# Fitting a minibinder to a DUF4279 protein

A tyrosine on a helix near the target's C-terminus lies against leucine and isoleucine side chains of a 78-residue minibinder. The target is a DUF4279 domain-containing protein from Oceanobacillus. Every structure and outcome here is predicted, and none is measured.

Target sequence: MERTIFVTFMFYTMFGEDESRTYKHFNPNEITKKLKTIPIHIQNYEPNYTGNVRSRIPSNAEIASWIYRVGSSEVIHDEDLYPQVYVEELLKVLDKQLFNESNKEAIKDILSEYDAYCSLEIYTFGFGNLIESITAPSSILLTLGELGADLEVNTHSEPLSYYLETAYKYKRLFQS

Starting binder: MSRFQRRALEAVVKENRGKSPEEVAQALLEFIVRNIDHFEEALGRPIEVRVPPFDVLILPDGRVFVNGKEIPYKPRRR

The predicted pose of the binder on its target:
Amino acid sequence: MERTIFVTFMFYTMFGEDESRTYKHFNPNEITKKLKTIPIHIQNYEPNYTGNVRSRIPSNAEIASWIYRVGSSEVIHDEDLYPQVYVEELLKVLDKQLFNESNKEAIKDILSEYDAYCSLEIYTFGFGNLIESITAPSSILLTLGELGADLEVNTHSEPLSYYLETAYKYKRLFQS
Amino acid sequence: MSRFQRRALEAVVKENRGKSPEEVAQALLEFIVRNIDHFEEALGRPIEVRVPPFDVLILPDGRVFVNGKEIPYKPRRR
């Protein structure tokens, strides 16, 4: 069975979730500069032209995001792999690359400036029911608490290729 | 489905309160496709979005149900 593991750290904002949150113009390129870290994915949305050029609440619940990833979408061929050890190793890499002290302060500034959320997400694909535990280093748990970041574990019993193929078919259904 | 994905889909339904089930279903599908990079793994399982008065179910095969009724799929006009 094809097996894949990666971990991500993401900033995101979205329209209309909470009336007390202010929409703010998200700048993922500024995040890259402040964190000195190249994301795997960035997204922002076009300004709404119906009256306010620079600061507009999106009419269609737009997603703005900045996503950093450790690990690969490539298949893991080691049948003796302990997924919990592999996840722990990826988390340690992410901790070293992203959560140094100056970056932690920059992350807090980013969250406040954009009224944004952040999350650390662990993805596993193709392990079925074989994942019995996940170990996160205590330093990462302290950092997540410090940042107010969510921790999510997204285990998927099918290979990543199944989900990518399904999403591609779905996109084709709605292309005009 | 992650907390982020759920929040996003709920926001779309909230934005479309007062519209028909067909309009809500269309808005959700358009949003998912526009943001496909954020939903790739979620589409392989049933997606439920419950924001009163709507209960929406989206299946991996493309079928969409709103309040238990299947909504016919209509591609956009060119």
């Amino acid at each position: 069975m094809e097996r894949t593991i990666f971990v991500t750290f993401m900033f995101y904002t979205m329209f209309g979730e909470d009336e007390s949150r202010t929409y703010k113009h998200f700048n993922p390129n500024e995040i890259t500069k402040k964190l000195k870290t190249i994301p795997i994915h960035i997204q922002n949305y076009e300004p709404n032209y119906t009256g306010n050029v620079r600061s507009r609440i999106p009419s269609n619940a737009e997603i703005a995001s900045w996503i950093y990833r450790v690990g690969s979408s490539e298949v893991i061929h080691d049948e003796d792999l302990y997924p919990q050890v592999y996840v722990e190793e990826l988390l340690k890499v992410l901790d070293k690359q992203l959560f140094n002290e100056s970056n932690k302060e920059a992350i807090k500034d980013i969250l406040s400036e954009y009224d944004a959320y952040c999350s650390l997400e662990i993805y596993t694909f193709g392990f079925g029911n074989l994942i019995e535990s996940i170990t996160a280093p205590s330093s990462i748990l302290l950092t997540l608490g410090e940042l107010g970041a969510d921790l999510e574990v997204n285990t998927h019993s099918e290979p990543l290729s199944y989900y990518l193929e399904t999403a591609y078919k779905y996109k084709r259904l709605f292309q005009s | 489905m992650s907390r982020f994905q759920r929040r996003a889909l709920e926001a779309v339904v909230k934005e479309n309160r007062g519209k028909s089930p067909e309009e809500v279903a269309q808005a959700l599908l358009e949003f998912i496709v526009r943001n496909i990079d954020h939903f790739e793994e979620a589409l392989g399982r049933p997606i439920e979005v419950r924001v009163p008065p709507f209960d929406v179910l989206i299946l991996p095969d493309g079928r969409v149900f709103v309040n238990g009724k299947e909504i016919p799929y209509k591609p956009r006009r060119r």

That tyrosine is target Y170. Each variant makes replacements in the binder and is compared with the parent sequence, the best design so far.

## The second helix and central loop

Binder E40, in the central loop after the second helix, rests against target L164 and A167. What does E40F do?

Result: The variant performs about equally in silico and is not kept. The ring reaches target F125, L160, Y163 and L164, so a wider reach need not bring a benefit.

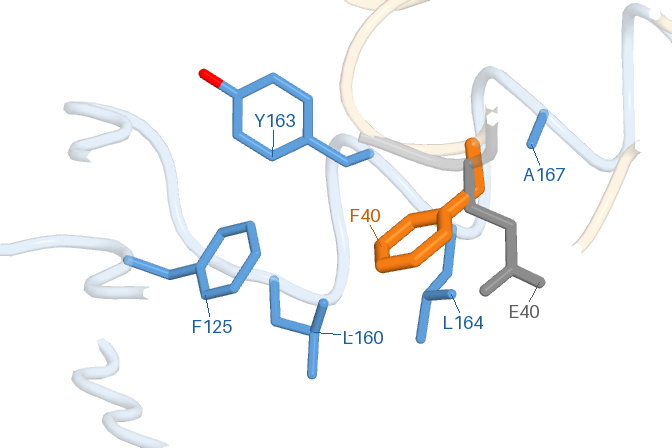
E40F near target F125, L160, Y163 and L164, with the old side chain gray, the new one orange and target residues blue. These views use one predicted model apiece and draw its polar contacts as dashes; some don't hold up in repeat predictions, and the text doesn't count them.

In the second helix, binder F31 lies against target A61 and I63. How does F31D fare?

Result: The modelled interface deteriorates sharply. Aspartate finds no lasting partner, the binder shifts, and its N35 and D37 lose contacts. The ring probably anchors this region on a nonpolar patch that suits a charge poorly.

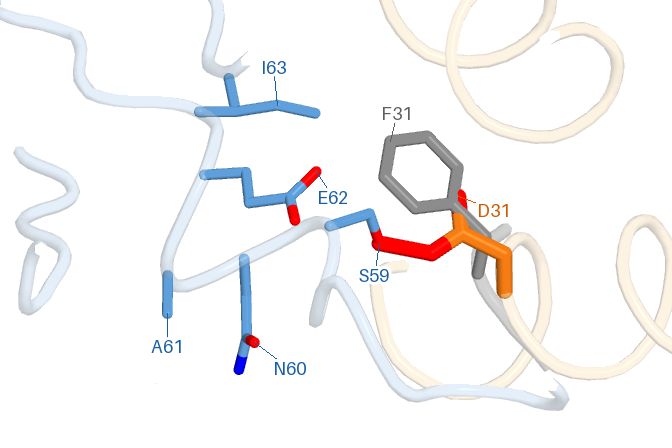
F31D beside target A61, E62 and I63.

Binder L29 touches target Y170 and F174, N35 meets target Q43 and I63, and E40 meets target L164 and A167. What if L29R, N35H and E40A come together?

Result: Predicted binding is essentially unchanged, and the parent sequence stays. Histidine adds a hydrogen bond to target E62, arginine loses target Y170, and alanine only grazes the surface. Gains and losses may cancel.

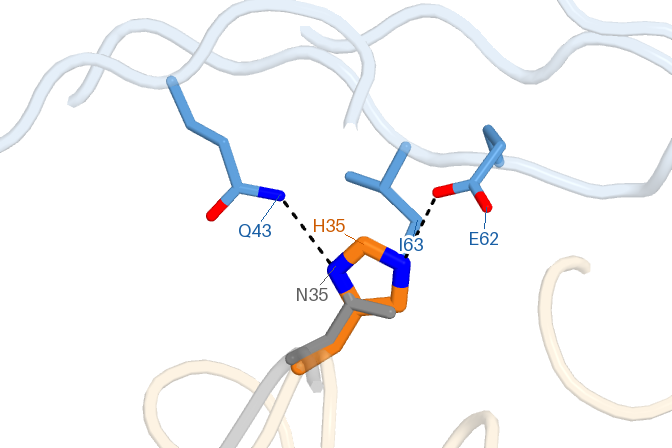
N35H with target Q43, E62 and I63.

## The first helix

Binder A11 lightly brushes target F15 and A61. What follows from A11E?

Result: The replacement is computed to be neutral and is set aside. Glutamate leans on target M14 but forms no salt bridge, which may be why its charge adds little.

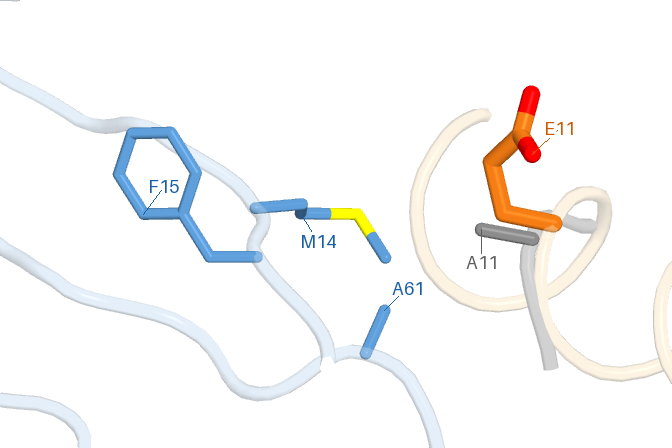
A11E among target M14, F15 and A61.

Binder F4 sits against target M10, Y12, M14 and I63. How does F4M compare?

Result: The variant outperforms its parent in silico and becomes the parent sequence. Methionine keeps these partners except M14, while binder L59 gains a backbone hydrogen bond to target Y170. A flexible hydrophobic chain may settle here more easily than a rigid ring.

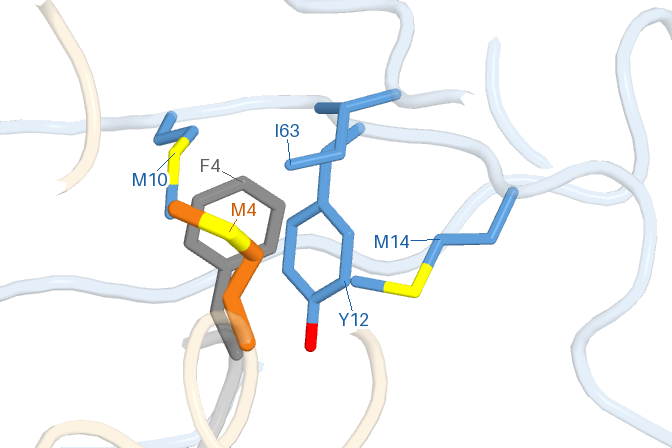
F4M against target M10, Y12, M14 and I63.

## The central loop and supporting helices

Binder E15, in the first helix, contacts target N60 and A61. In the loop, I36 touches target A167, and E41 lies against target Y123, F125 and H156. What do E15V, I36L and E41F do together?

Result: The modelled interface improves, and all three are carried forward. Valine meets target G16 and N60, and leucine adds target K171. Phenylalanine adds target F6 and L160, plus a backbone hydrogen bond to H156. This largely aromatic pocket plausibly prefers a ring to a carboxylate, though the variant cannot divide the credit.

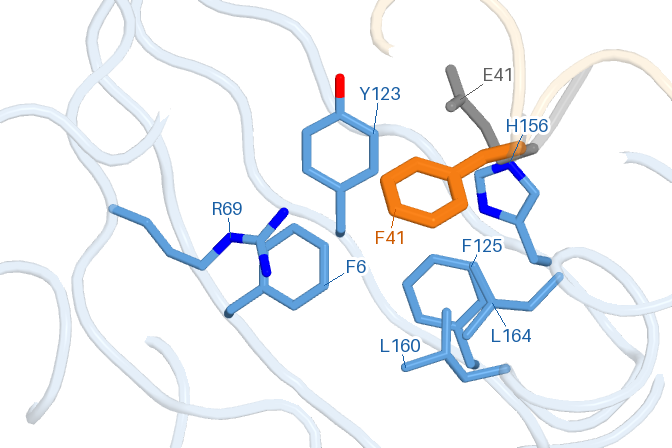
E41F among target F6, Y123, F125, H156 and L160.

Further along the loop, binder L43 rests on target A167 and Y170. What happens with L43F?

Result: It is predicted to impair binding severely. The ring adds target T166, but binder F41 loses target H156 and binder I58 loses target Y170. The extra bulk may displace its neighbors.

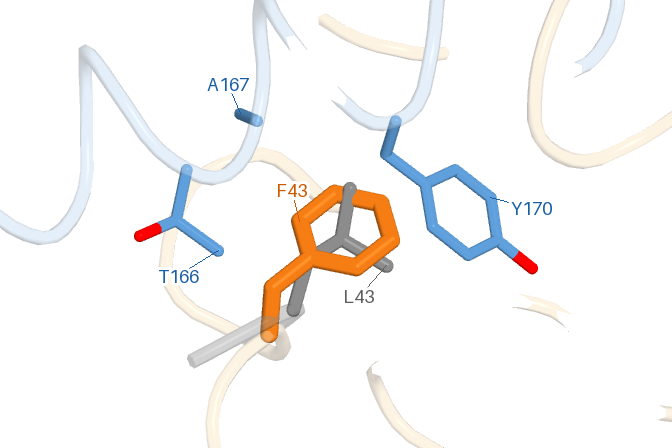
L43F beside target T166, A167 and Y170.

Binder E40 now touches only target L164. How does E40I fare?

Result: This variant underperforms in silico. Isoleucine adds target A167, while binder A8, A11 and H38 lose contacts. Branching close to the backbone may alter the loop and the way the binder sits.

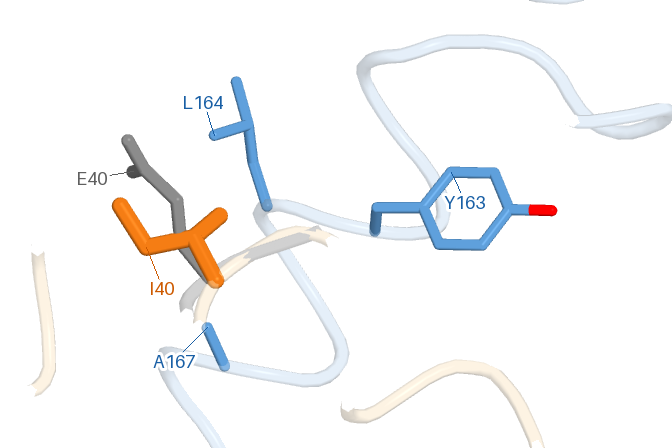
E40I with target Y163, L164 and A167.

On the binder's helices, A8 meets target M14 and I63, and A27 grazes target N60. Loop residue E40 touches target L164. What comes of A8L, A27V and E40Y?

Result: The combination is computed to be strongly unfavorable. Each position keeps its partners, but binder A11, V15 and F31 lose contacts. Added bulk may push the helices off the surface, though no single replacement can be blamed.

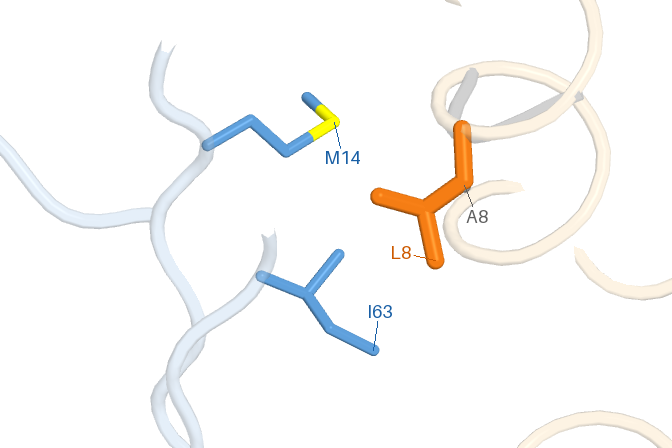
A8L against target M14 and I63.

Binder F41 nestles among target F6, Y123, F125, H156 and L160. What does F41K do?

Result: The modelled interface deteriorates. Lysine keeps target F6, Y123 and F125 but loses H156 and L160. Its slim, charged side chain probably fills the pocket less well.

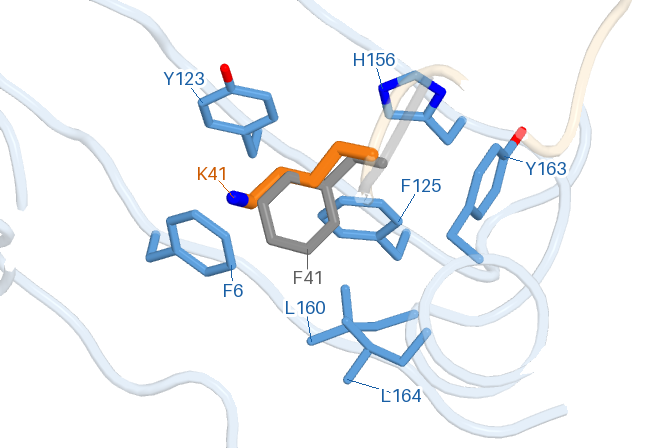
F41K among target F6, Y123, F125, H156 and L160.

Binder F41 also makes a backbone hydrogen bond with target H156. How does F41P compare?

Result: The variant underperforms by a wide margin in silico. Proline touches only target F125 and H156, and the hydrogen bond disappears. It likely leaves much of the pocket empty while constraining the loop.

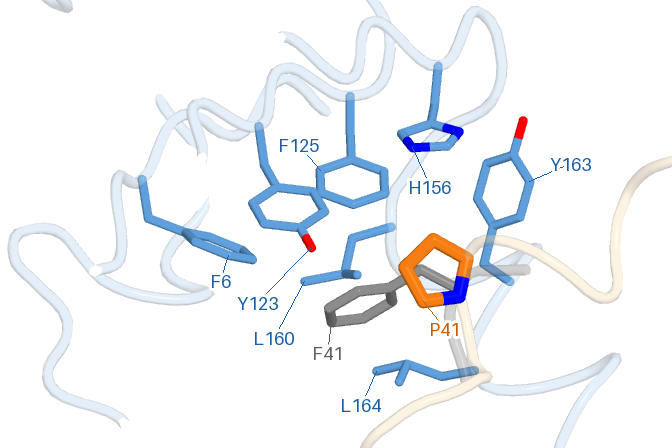
F41P with target F6, Y123, F125 and H156.

Binder G44 skims target Y162, Y163 and T166. What follows from G44K?

Result: The replacement is predicted to improve binding and joins the parent sequence. Lysine lies along all three, hydrogen-bonds to target T166 and the Y162 backbone, and forms a salt bridge with target E165. These gains apparently outweigh binder F41's loss of target H156.

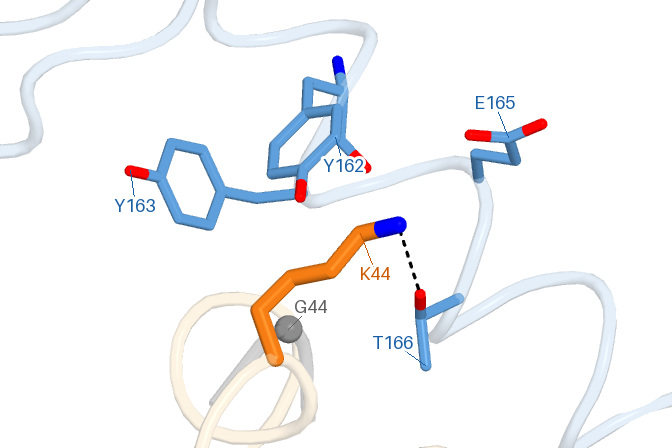
G44K beside target Y162, Y163, E165 and T166.

## Around the rim of the interface

In the first helix, binder K14 hydrogen-bonds to the backbone of target E17. What happens with K14Y?

Result: It is computed to be unfavorable. Tyrosine instead touches target D18 and E19, hydrogen-bonding to the latter. This acidic stretch may prefer a positive neighbor.

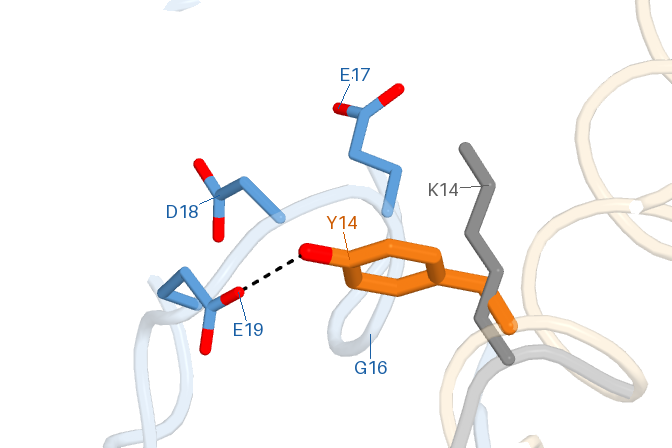
K14Y near target E17, D18 and E19.

Near the binder's N-terminus, S2 lies against target E152. How does S2Y fare?

Result: The modelled interface deteriorates. Tyrosine and binder M1 gain backbone hydrogen bonds to the target, but binder A11, K14 and V33 lose contacts. Securing the terminus may cost a better fit elsewhere.

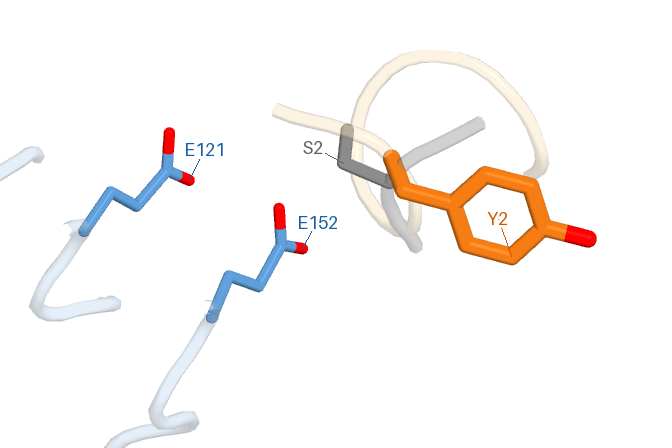
S2Y with target E121 and E152.

On the binder's second strand, L59 makes a backbone hydrogen bond with target Y170. Just beyond, P60 grazes target T166 and Y170, and D61 grazes target K169 and L173. What do L59I, P60V and D61E do?

Result: Together they are predicted to impair binding. None makes firm contact, the backbone bond to target Y170 passes to binder G62, and binder K44 loses its salt bridge and its bond to target Y162. A reshaped turn may disturb K44, but the individual effects are unknown.

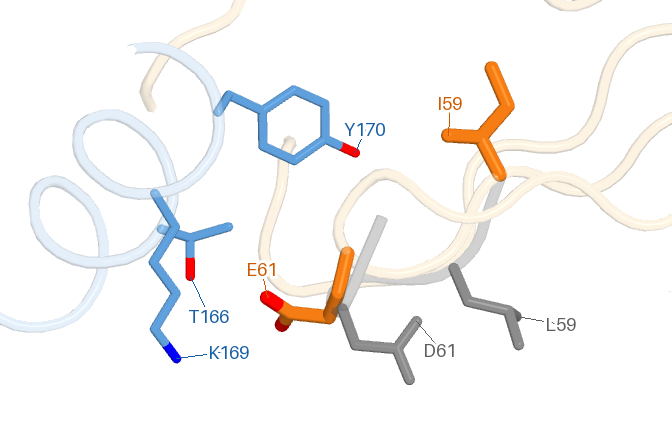
D61E and L59I near target T166, K169 and Y170.

Within the first helix, binder A11 now touches target G16. What comes of A11P?

Result: The variant greatly underperforms in silico. It cannot be placed reliably on the target, so contacts offer no explanation. Proline lacks a backbone amide hydrogen and probably disrupts the helix.

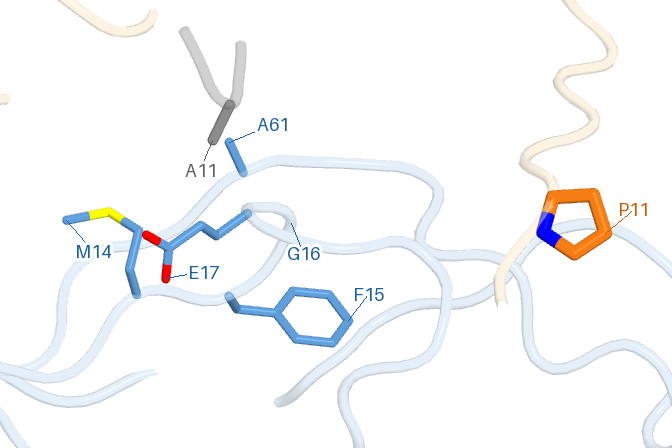
A11P overlaid on the parent's pose, near target M14, F15, G16 and A61.

## The whole interface

The best design carries F4M, E15V, I36L, E41F and G44K. It far outperforms the starting binder in silico, and its interface is predicted with confidence.

Final binder: MSRMQRRALEAVVKVNRGKSPEEVAQALLEFIVRNLDHFEFALKRPIEVRVPPFDVLILPDGRVFVNGKEIPYKPRRR

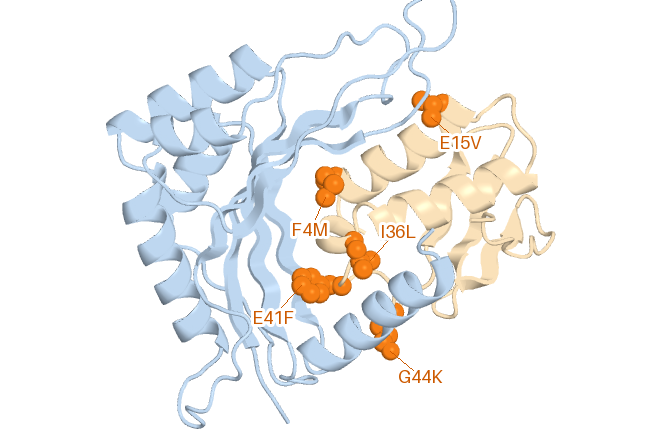
The final complex, with the target pale blue, the binder pale orange and side chains that differ from the start as orange spheres.

The predictions favor aromatic anchors at binder position 31, against target A61 and I63, and at position 41, in the pocket lined by target F6, Y123 and F125. They prefer methionine to phenylalanine at binder position 4, beside target M10 and Y12, and leucine to phenylalanine at position 43, beside target Y170. Lysine is favored at binder positions 44 and 14, near target E165 and the acidic loop around target E17, respectively. Binder V15 and L36 are supported only as part of a group.

The same predictions argue against charge at either aromatic anchor, proline at binder positions 11 and 41, and enlarging positions 8, 27 and 40 together. No hydrophobic replacement tried at binder position 40 shows a predicted gain, and a new contact is best judged alongside whatever is lost elsewhere on the interface.